Substitutions in a nanobody designed against a Xenorhabdus protein

The target is a DUF2591 domain-containing protein from Xenorhabdus, possibly just one domain of it: MKIKTSELTGRALDWAVCLAIGGTANADNTVIIPPNGVYCLLSNGAGDFTPTTNWSQSGELIERYKVKFEHSVHIWFASCKRGMLALGRTPQIAICRAVVTAQLGDEVDIPDELVEGV

The starting nanobody, numbered sequentially rather than by an antibody scheme, is: QVQLQESGGGLVQAGGSLRLSCAASGRTSSIAVMGWFRKAPGKEREFVAAIIWSRGSTYYADSVKGRFAFSRDNAKNTVYLQMNSLKPEDTAVYYCVAYAPRSDDPYYDAFTAYWGQGTQVTVSS

Computed backbone of the complex, before any changes:
């Protein structure tokens, strides 16, 4: 299912990040694995790839993609490419959206099971 | 720097609709984000919606997603918040906000928030 990057949250956003960093999904889109092979994320939401809530994993994104981020009155801002700003209610969410926007653009194909409000 | 003028608030029955407007003036070319926050009595100011000016990407609070729609008119430096299916809990003063850097190097400067005066929205049951 194609979802706007700005609307991605939770495990759907984690899946999009895995795609953006060069992760590999199986043929059924039931599992995705980041390039280092250390983590996984399942289409049912299970798995230890959690950059939207885990600072160690989001910290690797900051360094790799040279992410600028800041807080300004109730909103976190992030960008890793001039003109491609993203927002989030947490710094990890903003950082993840910024990376996905820069690498994949404004829409991402997400397993239907991860899309909120099905 | 940036001045904001809201309009469109008022009294409406539950289930009704209102359209808020916010016109920006001053140094509007530096605006990166425009948004709406709301403040109800006894509650903290809460995020409602925002738009990235350059790309038109929109963000919504969970409590309003699917009911509110944010749009813009680039030629007039104006944003709109279409509020549908209004509920009594949407009653608040709605503030327009613009986020813009203060320096001539906007990539490296912190964003400053510029606020409007607010417009009252009252939803009766």
């Amino acid at each position: 299912m194609k979802i706007k990057t700005s609307e991605l949250t939770g495990r759907a956003l984690d899946w999009a990040v895995c795609l953006a960093i060069g992760g590999t999904a199986n043929a059924d889109n039931t599992v995705i694995i980041p390039p280092n092979g250390v983590y996984c994320l399942l289409s049912n939401g299970a798995g230890d790839f959690t950059p939207t809530t885990n600072w160690s994993q989001s910290g690797e994104l900051i360094e790799r993609y040279k992410v600028k981020f800041e807080h300004s009155v109730h909103i976190w801002f992030a960008s890793c490419k001039r003109g491609m700003l993203a927002l989030g209610r947490t710094p990890q969410i903003a950082i993840c959206r910024a990376v996905v926007t820069a690498q994949l653009g404004d829409e991402v194909d997400i397993p239907d099971e991860l899309v909120e409000g099905v | 720097q940036v001045q904001l003028q809201e309009s469109g608030g008022g009294l409406v029955q539950a289930g009704g609709s209102l359209r808020l407007s916010c016109a920006a003036s001053g140094r509007t070319s530096s605006i990166a984000v425009m948004g709406w926050f709301r403040k109800a009595p006894g509650k903290e100011r809460e995020f409602v919606a925002a738009i990235i000016w350059s790309r038109g990407s929109t963000y919504y609070a969970d409590s309003v997603k699917g009911r509110f729609a944010f749009s813009r008119d680039n030629a007039k430096n104006t944003v709109y918040l279409q509020m549908n299916s209004l509920k009594p809990e949407d009653t608040a003063v709605y503030y327009c906000v613009a986020y813009a850097p203060r320096s001539d190097d906007p990539y490296y400067d912190a964003f400053t928030a510029y606020w409007g005066q607010g417009t009252q929205v009252t939803v009766s049951s």

Nothing here is measured in a lab: every structure and every outcome is a computed prediction.

Does changing Y to E at position 99 enhance affinity over the starting design? The binder's Y99, in CDR3, packs against target S72 and F77 and hydrogen-bonds to the backbone of V73. No, predicted affinity is diminished, and the variant has no reliable placement on the target. Glutamate probably suits this spot poorly because it puts a charge beside F77 and offers no ring to pack against it.

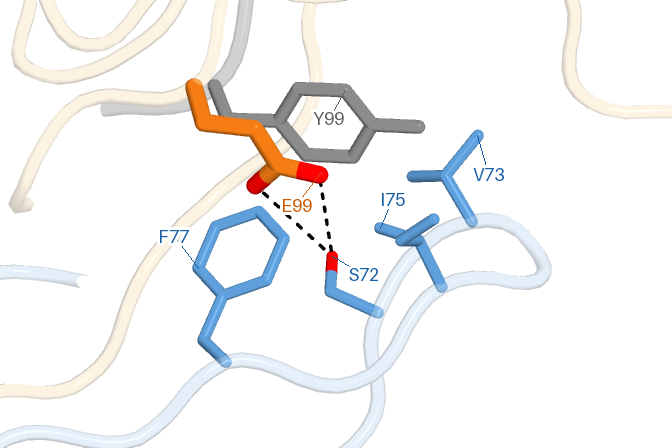
Y to E at position 99, with the old side chain in gray, the new one in orange, and target S72, V73, I75 and F77 in blue. Each close-up shows one of several predicted models, with close polar atoms joined by dashes; the discussion ignores those that don't recur across predictions.

Imagine pairing Y to E at position 99 with T to P at position 58 in CDR2, where the binder's backbone hydrogen-bonds to target S6. How would affinity compare with the starting design? It is predicted to be much lower, again with an uncertain binding position. The drop exceeds that of E99 alone, so proline seems to add harm, perhaps by constraining the backbone that meets S6.

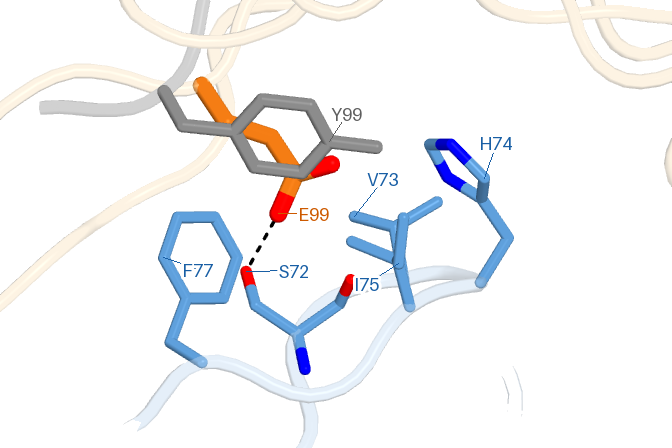
Y to E at position 99, with target S72, V73, H74, I75 and F77.

Do I to F at position 52 and R to E at position 55 compromise recognition? In CDR2, I52 rests on target L85 and L87, while R55 lies against M84 and forms a salt bridge with D106. Yes, predicted recognition suffers badly, and no dependable complex emerges. Glutamate could repel D106 and phenylalanine could crowd the leucines, but their effects cannot be separated here.

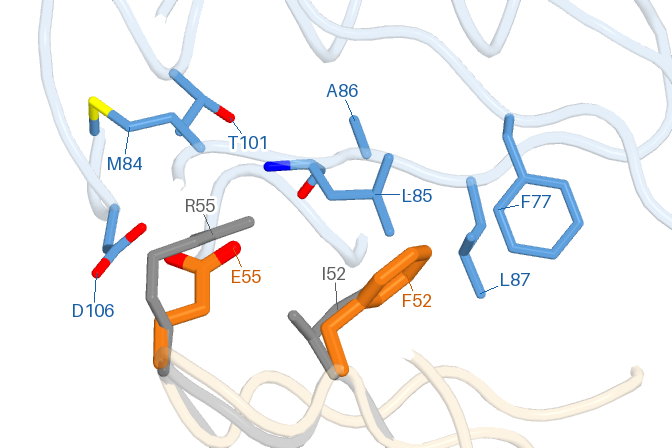
I to F at position 52 and R to E at position 55, overlaid on the earlier pose near target M84, L85, L87 and D106.

Does combining Y to L at position 99 with Y to M at position 108 enhance affinity? Both sit in CDR3, where Y99 meets target S72, V73 and F77, and Y108 only grazes K68. No, predicted affinity falls, and the binding arrangement is unclear. Leucine is hydrophobic but has neither a ring nor a hydrogen-bonding group, which may matter, although M108 could share the blame.

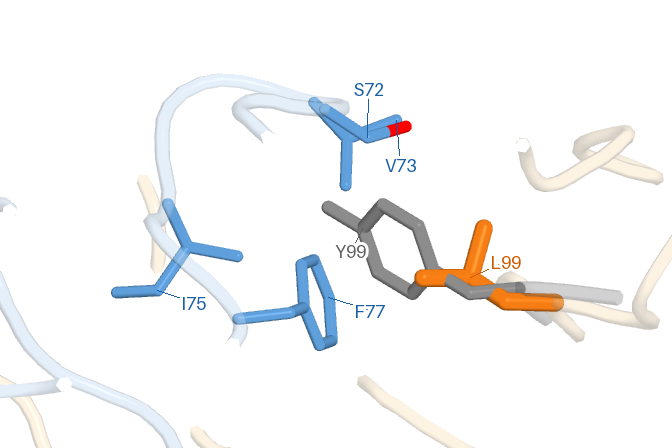
Y to L at position 99, with target S72, V73, I75 and F77.

Imagine changing only Y to M at position 59 in CDR2. The tyrosine contacts target S6, L87 and R97 and hydrogen-bonds to the backbone of L87. How would affinity compare? It is predicted to be much higher, making this the best design so far, and M59 is carried forward. Methionine lies against target L87 and G88, and the binder's framework F47 now reaches target R89. Elsewhere, binder F37 loses target I75, I52 loses L85, and Y107 loses its backbone hydrogen bond to K68. A slimmer, flexible side chain may let the binder settle more comfortably on this strand, outweighing those losses.

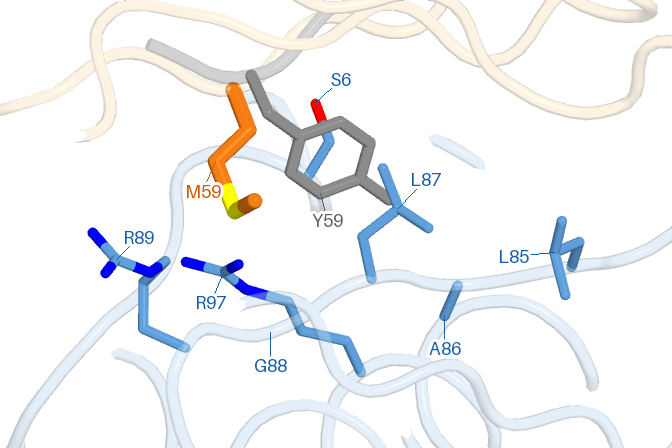
Y to M at position 59, with target S6, L87, G88, R89 and R97.

Does A to W at position 113 compromise recognition relative to the best design so far? This small CDR3 residue sits against target V73. Yes, the prediction is far worse, with no trustworthy binding position. The space that holds alanine's methyl group is probably too tight for tryptophan's two rings.

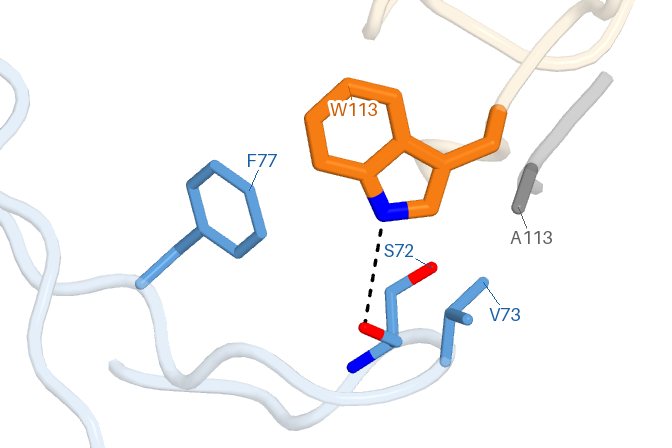
A to W at position 113, with target S72, V73 and F77.

Do R to F at position 55 and F to V at position 111 together enhance affinity? Besides contacting target M84 and D106, R55 now hydrogen-bonds to the backbone of L85. In CDR3, F111 packs against target E70 and F77 and makes backbone hydrogen bonds to E70 and S72. No, predicted affinity drops sharply, and the variant cannot be placed with confidence. Phenylalanine cannot supply arginine's polar bonds, and valine may be too short to reach F77; either could be responsible.

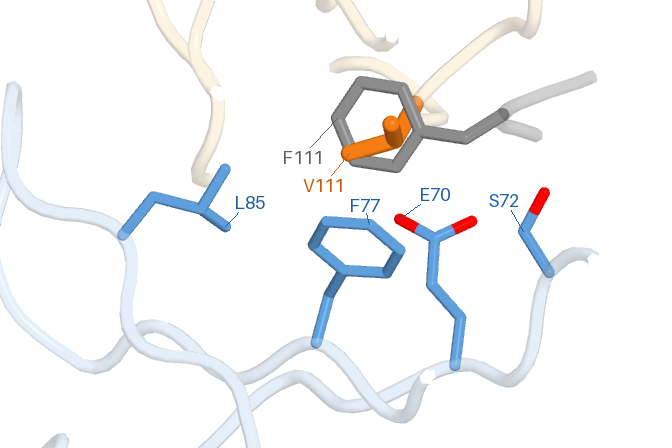
F to V at position 111, with target E70, S72, F77 and L85.

Imagine changing only Y to F at position 99. In the best design so far, Y99 nestles among target S72, I75 and F77 and keeps its hydrogen bond to the V73 backbone. How would affinity compare? It is predicted to be much lower, and the binding position becomes uncertain. Only a hydroxyl group has been removed, which suggests that the ring alone is insufficient and the bond to V73 is important.

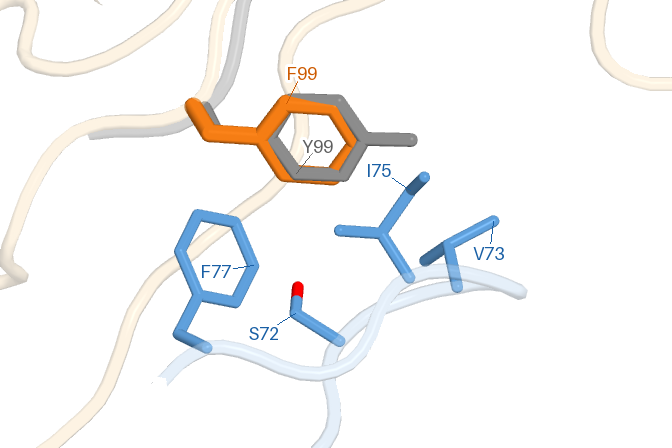
Y to F at position 99, with target S72, V73, I75 and F77.

Does Y to E at position 99 compromise recognition now that the binder carries M59? The tyrosine being replaced touches target S72, V73, I75 and F77. Yes, predicted recognition is severely compromised, with no reliable complex. As in the starting design, a charged carboxylate appears to be a poor replacement for a ring and hydroxyl on this largely hydrophobic patch.

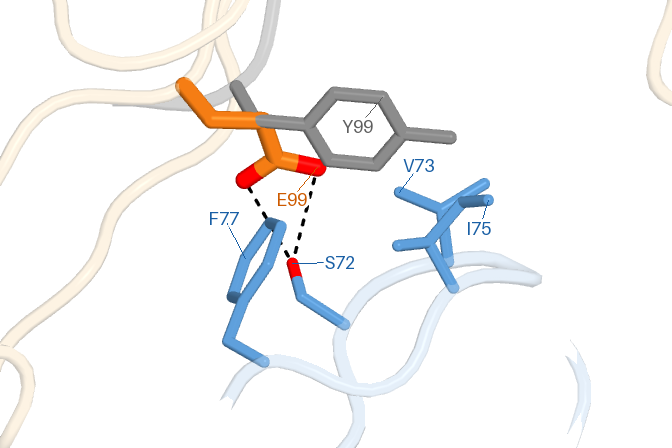
Y to E at position 99 in the M59 design, with target S72, V73, I75 and F77.

Does R to G at position 55 enhance affinity? The arginine engages target M84, the L85 backbone and D106. No, predicted affinity is diminished. Glycine makes no lasting contact with the target. Because this substitution stands alone, it suggests that arginine's reach and positive charge are useful here, though glycine may also loosen the loop.

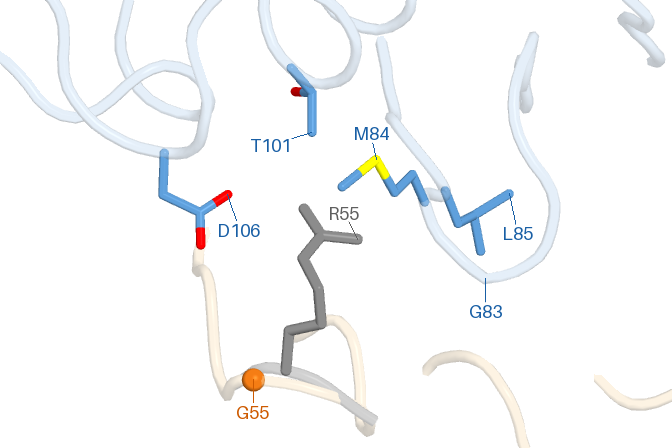
R to G at position 55, with target G83, M84, L85 and D106.

Imagine changing only V to W at position 33 in CDR1, where the valine fits against target F77 and L87. How would affinity compare? It is predicted to be far below that of the best design so far, with no convincing placement. A hydrophobic patch does not necessarily welcome a larger hydrophobic residue, and tryptophan probably pushes the two surfaces apart.

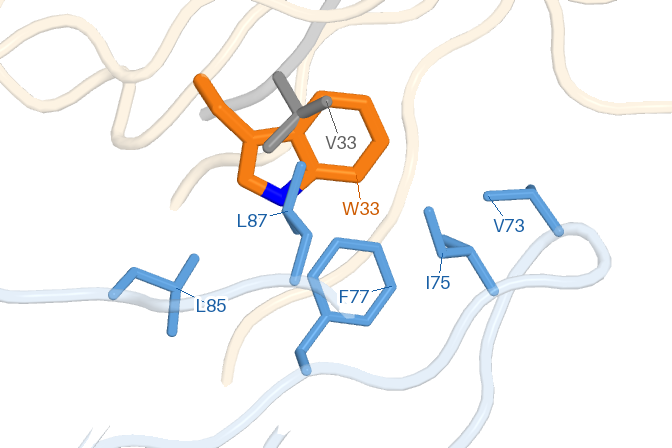
V to W at position 33, with target I75, F77, L85 and L87.

Do Y to I at position 99 and F to I at position 111 compromise recognition? Both rings lean on target F77, with Y99 also bonding to V73 and the F111 backbone to E70 and S72. Yes, predicted recognition is much poorer, and the binding arrangement is unresolved. Losing tyrosine could be enough, given the other variants at position 99, so this says little about isoleucine at 111.

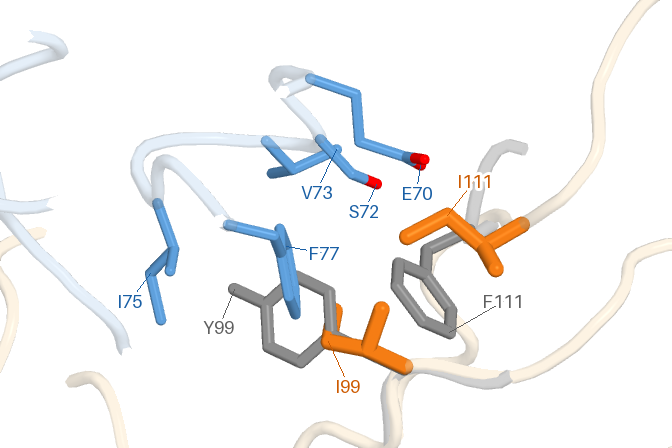
Y to I at position 99 and F to I at position 111, overlaid on the earlier pose near target E70, S72, V73, I75 and F77.

Does T to D at position 58 enhance affinity? The threonine's contact is a backbone hydrogen bond to target S6. No, predicted affinity is greatly diminished. Aspartate keeps that bond and forms a salt bridge with target K4, while binder F37 regains target I75 and D109 makes a backbone hydrogen bond to K68. However, D58 also lies close to the negatively charged target E7. Repulsion there, or the cost of shedding water from the new charge, may outweigh the added contacts.

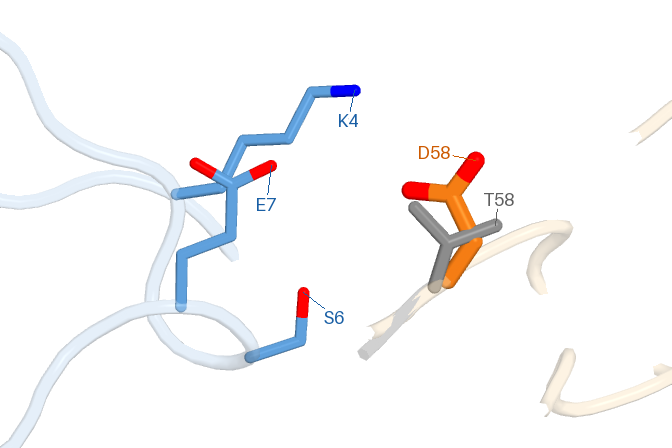
T to D at position 58, with target K4, S6 and E7.

Imagine changing only Y to P at position 99, where the tyrosine packs against target S72, I75 and F77 and bonds to V73. How would affinity compare? It is predicted to be much lower, and no dependable binding position is found. Proline lacks both the aromatic ring and the hydroxyl, a likely explanation, and it may also distort the base of CDR3.

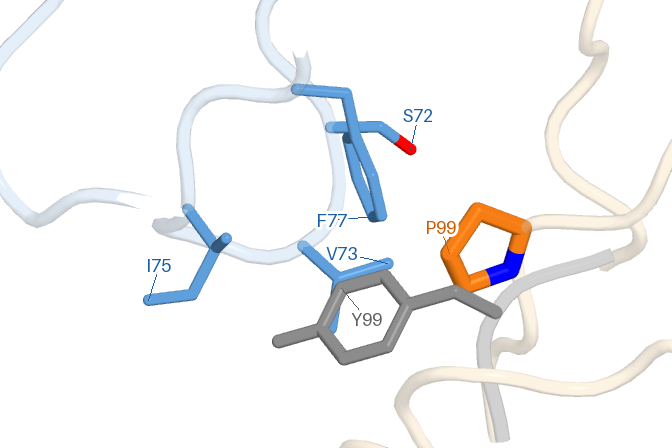
Y to P at position 99, with target S72, V73, I75 and F77.

Do T to V at position 58 and F to K at position 111 compromise recognition? The T58 backbone bonds to target S6, while F111 packs against E70 and F77 and bonds through its backbone to E70 and S72. No, predicted recognition improves, and both substitutions join M59 in the best design so far. All those backbone bonds survive, and K111 still contacts F77 while adding a salt bridge with E70. Lysine plausibly fits because its long hydrocarbon stem can pack while its tip pairs with the acid. Valine keeps threonine's shape without bringing a charge near target E7. Neither is tested alone, so the credit belongs to the pair.

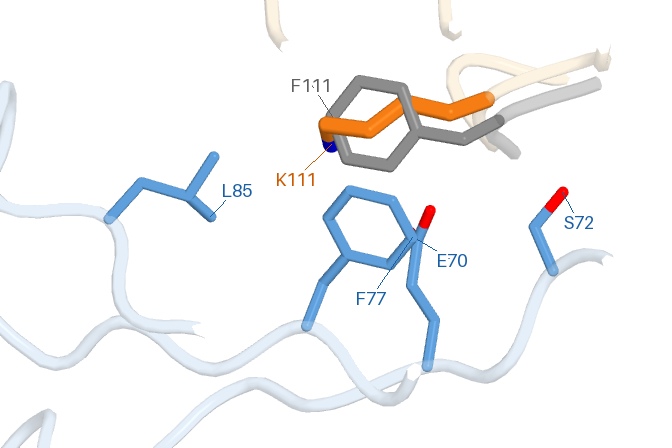
F to K at position 111, with target E70, S72, F77 and L85.

Does Y to D at position 107 enhance affinity over this design? Here the CDR3 tyrosine has no persistent contact with the target. No, predicted affinity is far lower, and the variant's placement is unreliable. Direct contacts do not explain this; the tyrosine may help hold the loop in shape.

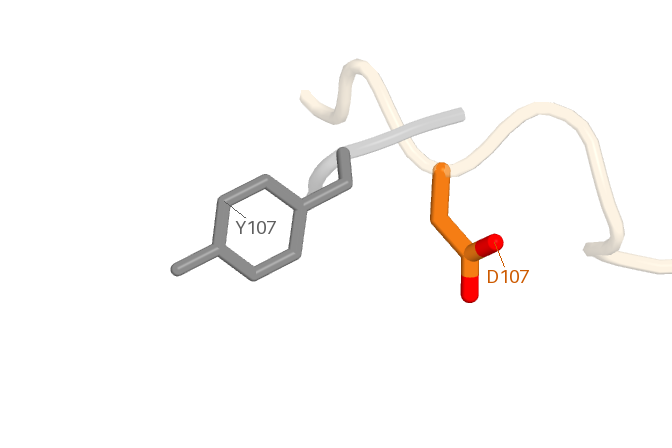
Y to D at position 107, overlaid on the earlier pose, with no target residue near enough to draw.

Imagine changing only T to Y at position 112, a CDR3 residue that just brushes target S72. How would affinity compare? It is predicted to be higher, so Y112 is added to the best design so far. The tyrosine also only brushes S72, leaving the gain unexplained by contacts. It might steady CDR3 next to K111.

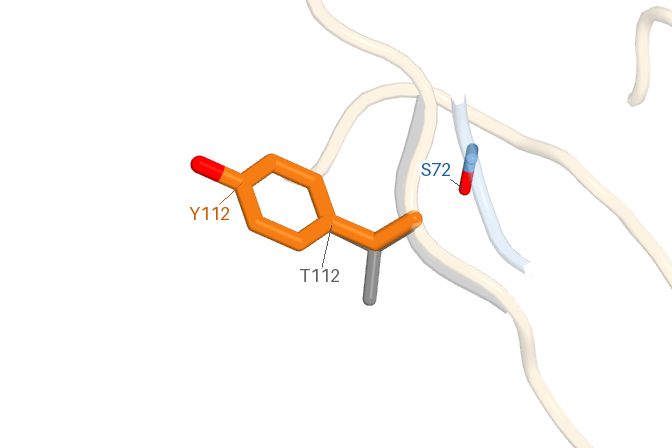
T to Y at position 112, with target S72.

Does D to E at position 109 compromise recognition? This CDR3 aspartate now forms a salt bridge with target K68. Yes, predicted recognition is strongly compromised, and the complex becomes uncertain. The charge is unchanged, so the extra methylene group may misplace the carboxylate or disturb the loop.

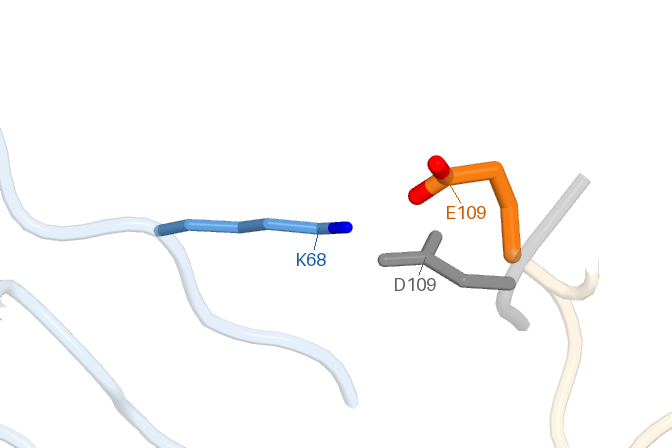
D to E at position 109, overlaid on the earlier pose near target K68.

The best design overall carries T to V at position 58, Y to M at position 59, F to K at position 111 and T to Y at position 112. Its predicted affinity is far above that of the starting design, and its interface is modelled with confidence.

Its sequence is: QVQLQESGGGLVQAGGSLRLSCAASGRTSSIAVMGWFRKAPGKEREFVAAIIWSRGSVMYADSVKGRFAFSRDNAKNTVYLQMNSLKPEDTAVYYCVAYAPRSDDPYYDAKYAYWGQGTQVTVSS

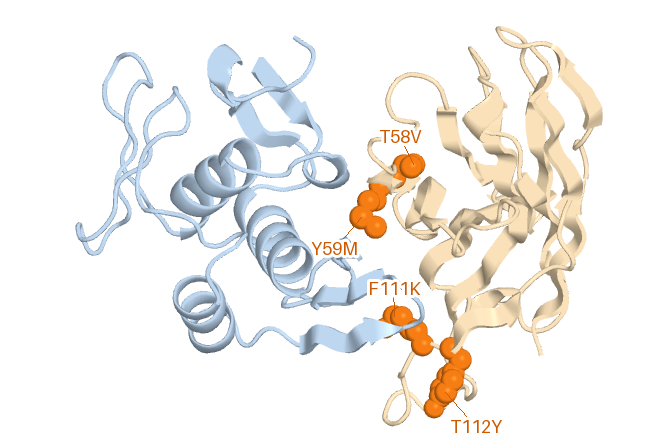
The final complex, with the target in pale blue, the binder in pale orange and the substituted side chains as orange spheres.

For this target, the predictions favor close-fitting cover of the hydrophobic surface around V73, I75, F77 and L87. On the binder, that means tyrosine at 99, apparently for both its ring and its hydroxyl, small side chains at 33 and 113, and flexible methionine at 59 against target L87, G88 and R89. Binder I52 and framework F37, F47 and W115 complete the packing, though none is tested alone.

Around this surface, the predictions favor complementary charges of suitable length: binder R55 for target D106, D109 for target K68, and K111 for target E70, the last tested only alongside V58. They also favor keeping the backbone bonds from positions 58 and 111, and tyrosines at 107 and 112 despite their scant contact. They argue against replacing Y99, removing R55, putting tryptophan at 33 or 113, placing aspartate or probably proline at 58, introducing aspartate at 107, and lengthening the acid at 109.